# Mutational series of a minibinder against RimM

The target is ribosome maturation factor RimM from Pediococcus pentosaceus, a protein involved in assembly of the small ribosomal subunit.

Target sequence: MNYFNVAKIVNTRGLRGELKVISYTDFPEERFKSGAELQIFKTEKDEVPVQTVTVKNAKEYKGSFIVTLEGMNSINDVEKFKGMILKVEEDQLQDLEEGEFYLHQIIGLDVIENDQKIGTIKEVLSYGPNDVWVVKRPNQNDLLLPYLKDVILNVDLEQGAVQVSVPEGLD

Starting minibinder, 83 residues: MKEIELNGLRLRVVGYEFDPERPQVIATFPNVSAPAIVQVNFLKDEAYFNASDMEKVLSELEKLDDDELKRLLRKIFEEAKRQ

Co-folded model of the target and the binder:
């Protein structure tokens, strides 16, 4: 059974079972929907979940999410999950429709500015009005490019490249 | 390039969108522990934070007062719009 990382549980909040989580997923609104089934793992590399849980509610806050779980209405129910990983089972990925197939094609593309390779696409962050394409670069911090027509100029899947123009000051 | 400081964080405005359907400003954070960006949409009155390593920067970003951030960036946006 394959599982995919969804989020890390970084803390509890309040007394009524709220968990603060940091999302690893490109589509947090779908993964944190009421009724979504998730699996809790003690560590990211563990192969067996410690528990399956169902999302009751979720709300975003500064790039993190406050999540509550069905049947877990007290801090005493959830405190043990601090530091653990939420994953989703592979067959729950039915939410990966046509747009999500593009993400798999975009990760790994060479990033070209002015005919020079500056890095590769590592990740796409989908929270906000524009997706943010994360560029991994040799010996430099990751570069965060908002998906705007003046920034992401041309995606060439046949050549495995994306042409960009990095806004002044962004780097 | 407009650079400001708020709640101990430096912000650098790197883009504007003046479309009335999507009025927004885009800023980055030069003095946080990992690359991070905020997009503030003035029609929805919302700030959207993203980072290459959110776990590393979350406590730093939580120092910001969202209402104060939005008010300051709106002022900057309106000044830039007049040009």
């Amino acid at each position: 059974m394959n599982y995919f990382n969804v989020a890390k549980i970084v803390n509890t909040r309040g007394l009524r079972g709220e968990l603060k989580v940091i999302s690893y997923t490109d589509f947090p609104e779908e993964r944190f929907k009421s009724g979504a089934e998730l699996q809790i793992f003690k560590t990211e590399k563990d192969e067996v979940p410690v528990q399956t849980v169902t999302v009751k509610n979720a709300k975003e806050y500064k790039g993190s999410f406050i999540v509550t779980l069905e049947g877990m209405n007290s801090i005493n129910d959830v405190e043990k999950f601090k530091g653990m990983i939420l994953k989703v089972e592979e067959d729950q990925l039915q939410d990966l429709e046509e747009g999500e197939f593009y993400l798999h094609q975009i990760i790994g593309l060479d990033v070209i500015e002015n005919d020079q390779k500056i890095g590769t696409i590592k990740e796409v962050l989908s929270y906000g009005p524009n997706d943010v394409w994360v560029v991994k670069r040799p010996n430099q911090n990751d570069l965060l490019l908002p998906y705007l027509k003046d920034v992401i100029l041309n995606v060439d899947l046949e050549q495995g490249a994306v042409q960009v123009s990095v806004p002044e000051g962004l780097d | 390039m407009k650079e400001i400081e708020l709640n101990g964080l430096r912000l650098r405005v790197v883009g504007y969108e003046f479309d009335p359907e999507r009025p927004q400003v885009i800023a980055t954070f030069p003095n946080v522990s990992a690359p991070a960006i905020v997009q503030v949409n003035f029609l929805k009155d919302e700030a959207y934070f993203n980072a290459s390593d959110m776990e590393k920067v979350l406590s730093e970003l939580e120092k910001l007062d969202d209402d104060e951030l939005k008010r300051l960036l709106r002022k900057i946006f309106e000044e830039a719009k007049r040009q």

The site spans two regions of the target. One combines the hydrophobic strand residues L125, V132, L144 and P146 with loops carrying Y127 to N130, L148, G169 and L170. The other presents the lysines K8, K20 and K62 along with I22. All structures and binding effects described here come from computation and have not been measured experimentally.

Each trial mutates the current lead, initially the starting design, and is compared with it. Mutated positions always belong to the binder, and target residues are identified as such.

## Trial 1: M1K+V14K

M1K+V14K is predicted to bind much more weakly. In the lead, M1 rests against target G169, and V14 in strand 2 against target G169 and L170. The variant has no reliable pose. Lysines may suit this uncharged patch poorly, although their individual effects are unresolved.

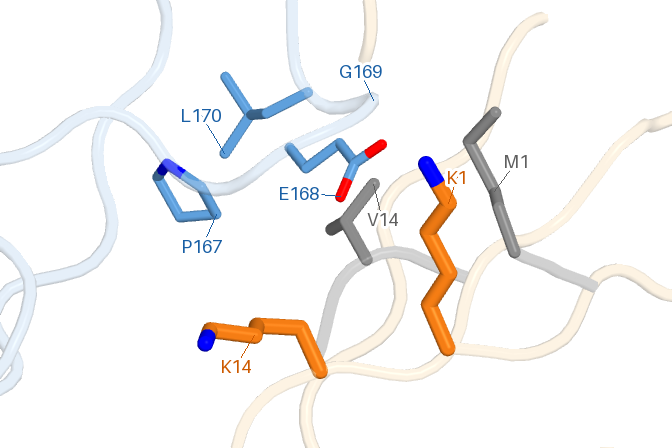
M1K+V14K overlaid on the lead's pose near target P167 to L170, with old side chains gray, new ones orange and target residues blue. Each close-up shows one of several predicted models, with close polar atoms joined by dashes; only those that persist from model to model count as bonds in the text.

## Trial 2: D65S

With D65S, the modelled interface deteriorates. Loop residue D65 only grazes target K62, and the variant cannot be placed with confidence. So marginal a contact does little to explain the loss.

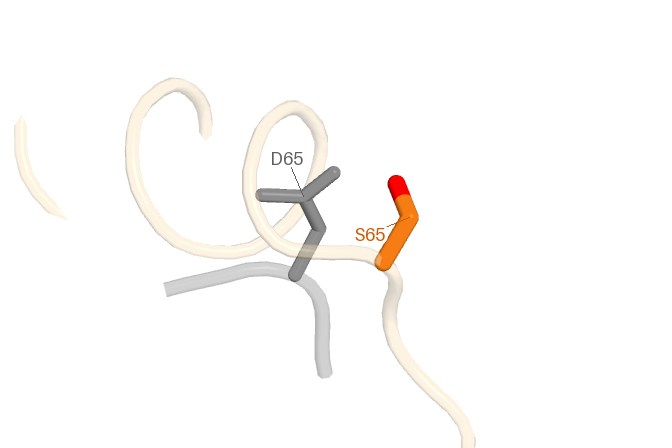
D65S overlaid on the lead's pose, with no target residue close enough to draw.

## Trial 3: R12H+Y48I

R12H+Y48I greatly weakens predicted binding. R12 in strand 2 contacts target G169 and hydrogen-bonds to its backbone, while Y48 in strand 5 lies along target Y127, G128 and P129. No dependable pose emerges. Histidine lacks arginine's reach and isoleucine lacks a flat ring, so either could be responsible.

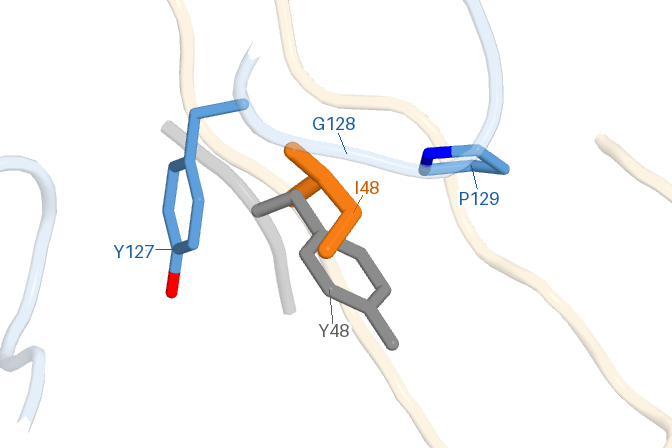
Y48I overlaid on the lead's pose beside target Y127, G128 and P129.

## Trial 4: Y48E

The modelled interface deteriorates sharply with Y48E alone. The glutamate's contacts are uncertain, but a flexible, charged side chain is probably a poor substitute for a ring covering the target's Y127 to P129 loop.

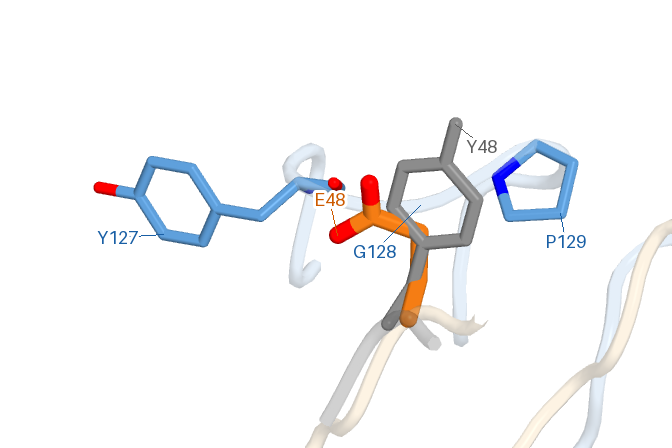
Y48E beside target Y127, G128 and P129.

## Trial 5: Q39N

Q39N is predicted to bind far more weakly. Q39 in strand 4 touches target P129 and hydrogen-bonds to the backbone of target N130. Asparagine keeps the amide but is one methylene shorter, which suggests that reach matters, though no trustworthy pose confirms this.

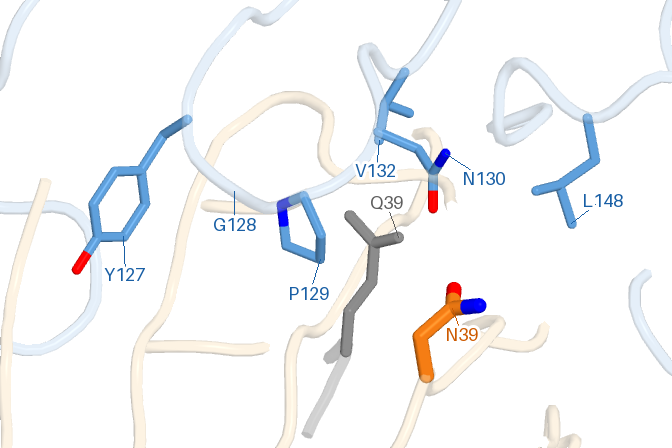
Q39N overlaid on the lead's pose near target P129, N130 and V132.

## Trial 6: R22P+Y48R

Predicted binding is much weaker for R22P+Y48R, and its placement is unresolved. Loop residue R22 hydrogen-bonds to target N130 and the backbone of target P129, donor roles that proline cannot fill. Arginine at 48 also removes the aromatic ring, so the loss cannot be assigned to one mutation.

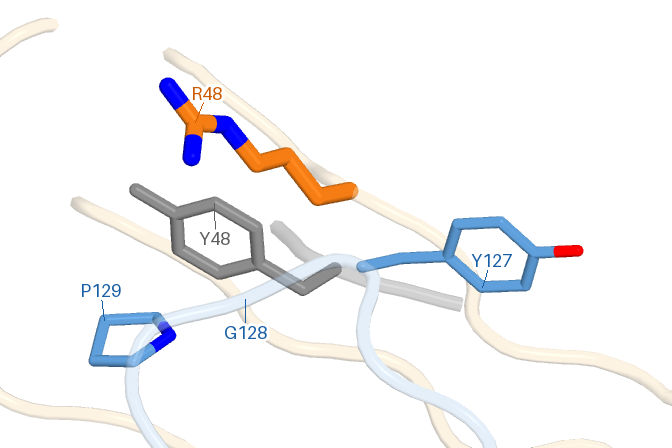
Y48R beside target Y127, G128 and P129.

## Trial 7: Y48L+F49Q

With Y48L+F49Q, the modelled interface deteriorates severely. These strand 5 neighbours serve different regions, Y48 covering target Y127 to P129 and F49 leaning on target K62. No reliable new contacts are available. As with isoleucine, hydrophobicity alone may be insufficient at 48, but neither aliphatic replacement is tested by itself.

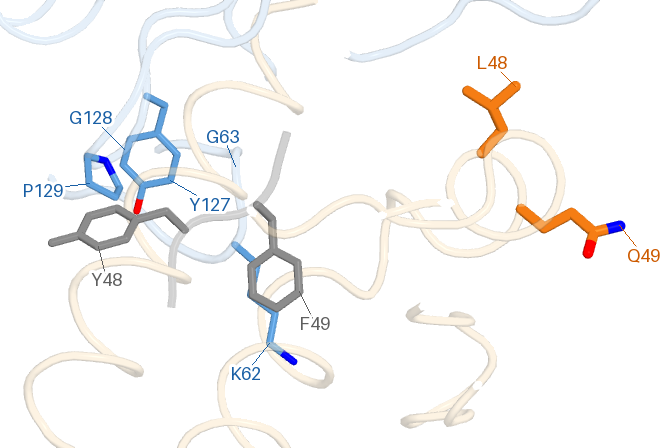
Y48L+F49Q overlaid on the lead's pose near target K62, G63 and Y127 to P129.

## Trial 8: A36D+I37M

A36D+I37M is expected to bind much more weakly. In strand 4, A36 brushes target L144, and I37 sits against target V132, L144 and P146. The variant lacks a well-defined pose. A charge beside this hydrophobic patch, or the loss of isoleucine's branched shape, could disturb the fit.

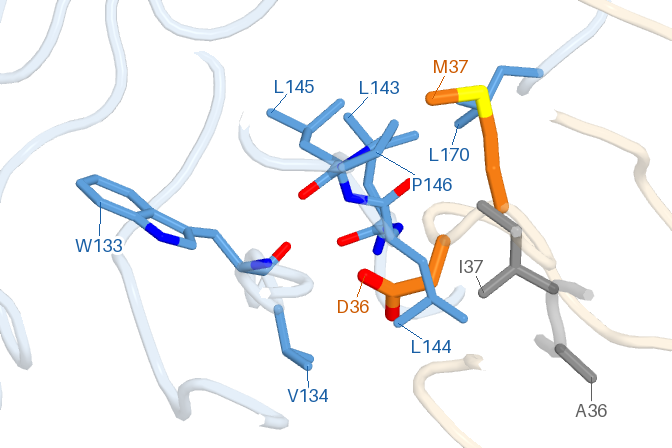
A36D+I37M overlaid on the lead's pose near target L144, P146 and L170.

## Trial 9: P35V+L61Q

P35V+L61Q causes a large fall in predicted binding, leaving the pose uncertain. Loop residue P35 contacts target N141, D142 and L144, and valine may alter the loop's shape. L61 in helix 1 bonds to target K62 through its backbone, so any effect of glutamine may be indirect.

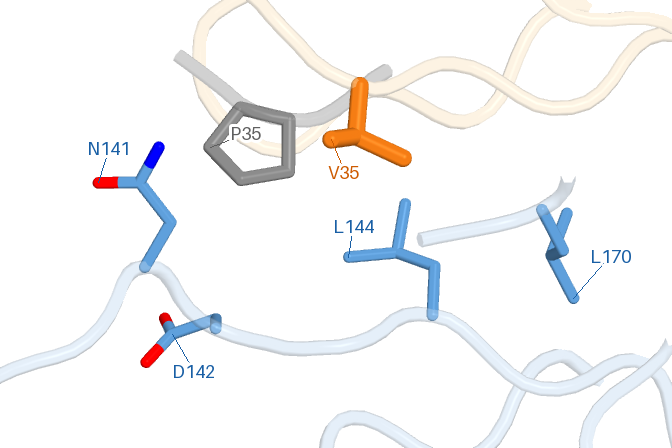
P35V near target N141, D142, L144 and L170.

## Trial 10: I26W+D67E

I26W+D67E is predicted to bind more tightly and becomes the current lead. I26 in strand 3 contacts target P146 and L148, and tryptophan extends this to target N130 and V132. Position 67 in helix 2 makes no persistent contact before or after. Binder Q39 now bonds to target N130 in place of that residue's backbone, and binder N50 loses its bond to the backbone of target Y127. Broader packing is a plausible cause of the gain, but the mutations are not separated.

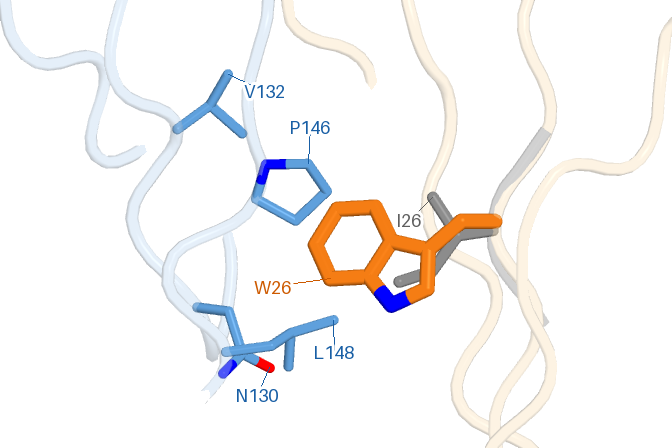
I26W beside target N130, V132, P146 and L148.

## Trial 11: W26H

The modelled interface deteriorates greatly with W26H. Tryptophan spans target N130, V132, P146 and L148, whereas the histidine variant cannot be positioned reliably. Its ring may be too polar for a surface that accepts both isoleucine and tryptophan.

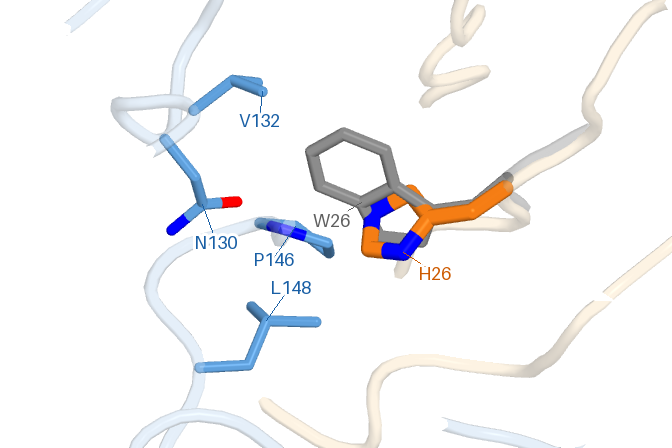
W26H beside target N130, V132, P146 and L148.

## Trial 12: P35G+N50Y

P35G+N50Y is predicted to bind more weakly. Proline's packing against target N141 and L144 gives way to glancing contact with target D142 and L144. In strand 5, Y50 keeps asparagine's contacts with target L125, Y127 and V132, adding target G128 and a hydrogen bond to the backbone of target N130. The backbone of binder F49 also gains a bond to target Y127. A looser loop at 35 may outweigh these additions, or tyrosine may carry its own cost.

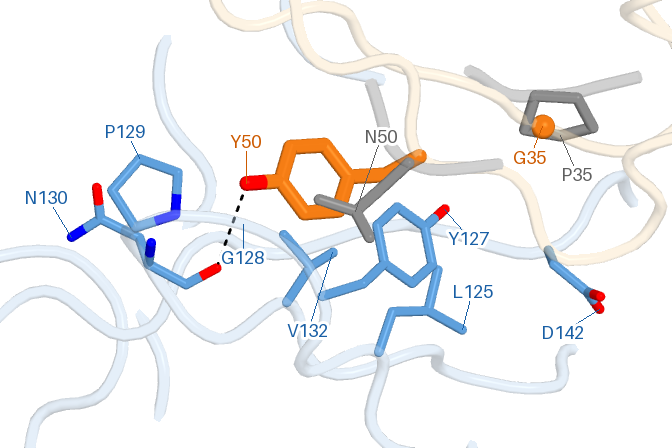
P35G+N50Y near target L125, Y127 to N130, V132 and D142.

## Trial 13: G15I

G15I weakens predicted binding drastically and yields no credible pose. G15 in strand 2 has no lasting target contact, so the cause may be internal, such as a bulky side chain crowding the binder's fold.

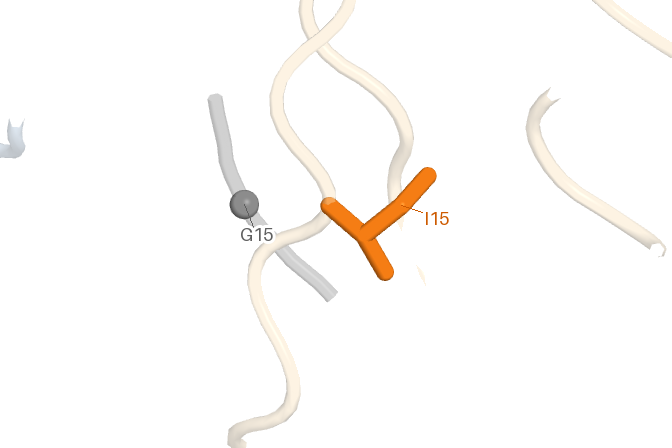
G15I, with no target residue close enough to draw.

## Trial 14: D65S

On the W26+E67 lead, D65S is predicted to bind much more weakly. Neither side chain holds a target contact. Binder P35 loses contact with target L144 and binder S52 with target D142, while binder N50 regains its bond to the backbone of target Y127. How position 65 produces these shifts is unclear.

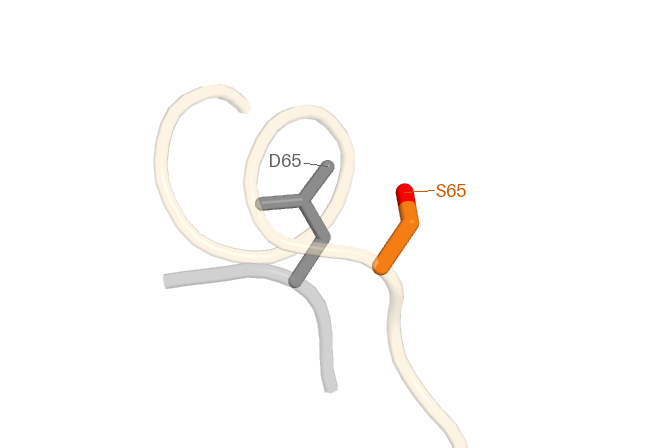
D65S with the old binder overlaid on the new pose and no target residue close enough to draw.

## Trial 15: E17V

The modelled interface improves with E17V, which joins W26 and E67 in the current lead. E17 in strand 2 has no stable target contact, whereas valine meets target L148. A small hydrophobic side chain probably suits this leucine better than a carboxylate does. The gain comes despite binder M1 losing contact with target G169.

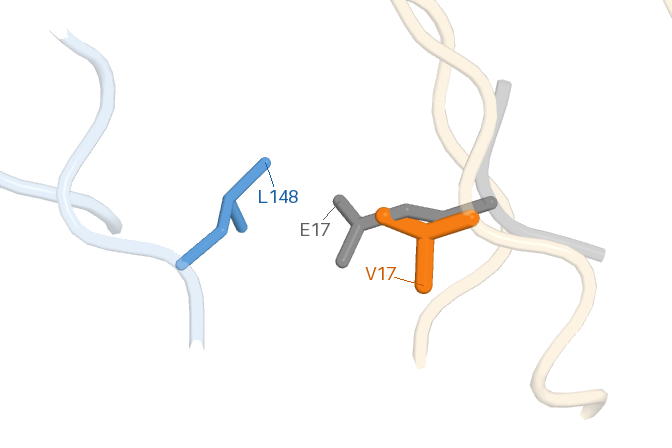
E17V beside target L148.

## Trial 16: G15I

With V17 present, G15I again gives far weaker predicted binding and an unresolved pose. No lost contact accounts for this, and the repeated result supports a structural role for glycine.

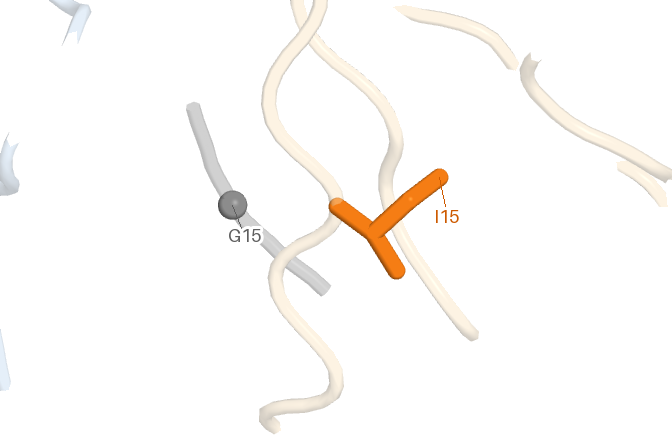
G15I, shown without target residues because none is close enough.

## Trial 17: I37K

I37K makes the modelled interface deteriorate steeply. Although the variant's placement is uncertain, lysine would bring a charge to where isoleucine meets target V132, L144 and P146, and burying it there is probably costly.

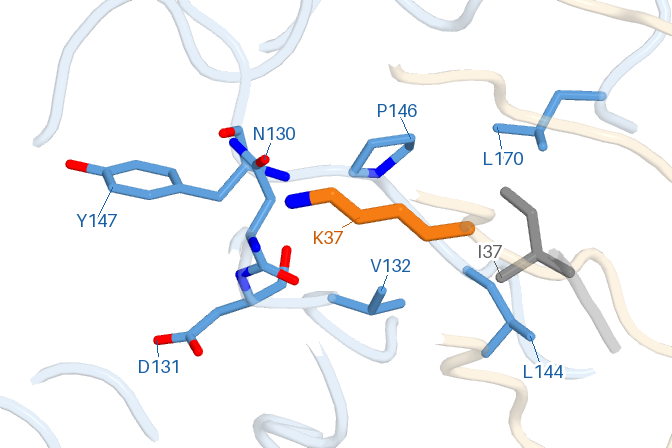
I37K overlaid on the lead's pose near target V132, L144 and P146.

## Trial 18: W26I+D65S

W26I+D65S is predicted to bind more tightly and becomes the current lead. The restored isoleucine only skims target N130, P146 and L148, giving up tryptophan's closer packing, and S65 now brushes target K62. Binder R22 gains a hydrogen bond to target N130, binder Q39 regains its bond to that residue's backbone, and binder Q24 settles against target P129.

A smaller residue at 26 may let these polar side chains engage the target loop more fully. However, D65S alone is unfavorable in both earlier backgrounds and W26I is not tested alone, so the gain belongs to the pair in this context.

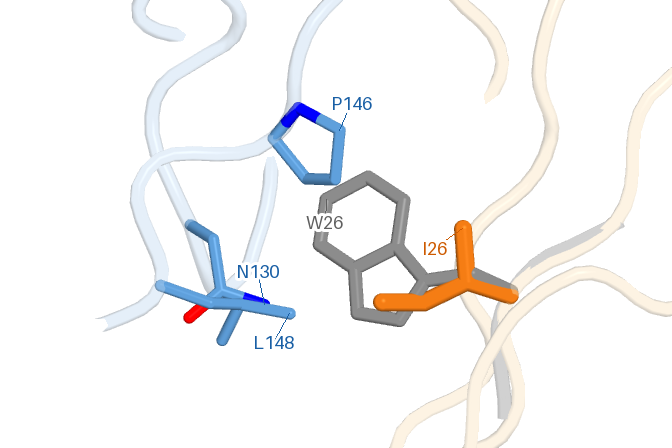
W26I near target N130, P146 and L148, with the old binder overlaid on the new pose.

## Final design: E17V+D65S+D67E

The best design carries E17V+D65S+D67E relative to the start and is predicted to bind much more tightly than it, with a confidently modelled interface.

Final sequence: MKEIELNGLRLRVVGYVFDPERPQVIATFPNVSAPAIVQVNFLKDEAYFNASDMEKVLSELEKLSDEELKRLLRKIFEEAKRQ

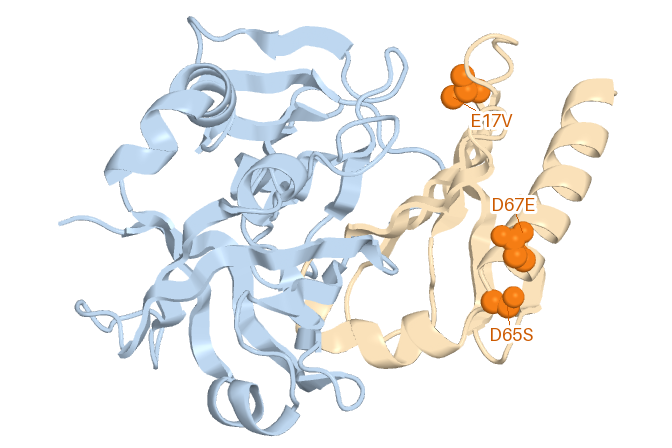
The final complex, with the target pale blue, the binder pale orange and side chains that differ from the start as orange spheres.

## What the predictions favor against RimM

On the target's hydrophobic patch, the predictions favor nonpolar partners: binder I37 against target V132, L144 and P146, and binder V17 near target L148. Binder position 26 accepts isoleucine or tryptophan, depending on context. The target's Y127 to N130 loop is best served by an aromatic ring at binder position 48 and glutamine's full reach at 39, supported by hydrogen bonds from binder R22, Q24 and N50.

Binder R12 and V14 cover target G169, and binder P35 meets target N141, D142 and L144, although evidence for these positions comes only from paired mutations. Binder E55, E62 and D66 form modelled salt bridges with target K8, K20 and K62, respectively, but are never varied.

The predictions disfavor charge at binder positions 37 and 48, a shorter amide at 39, histidine at 26 and a bulky replacement for G15. Serine at 65 appears in an improvement only together with W26I, and additional contacts do not by themselves ensure tighter predicted binding.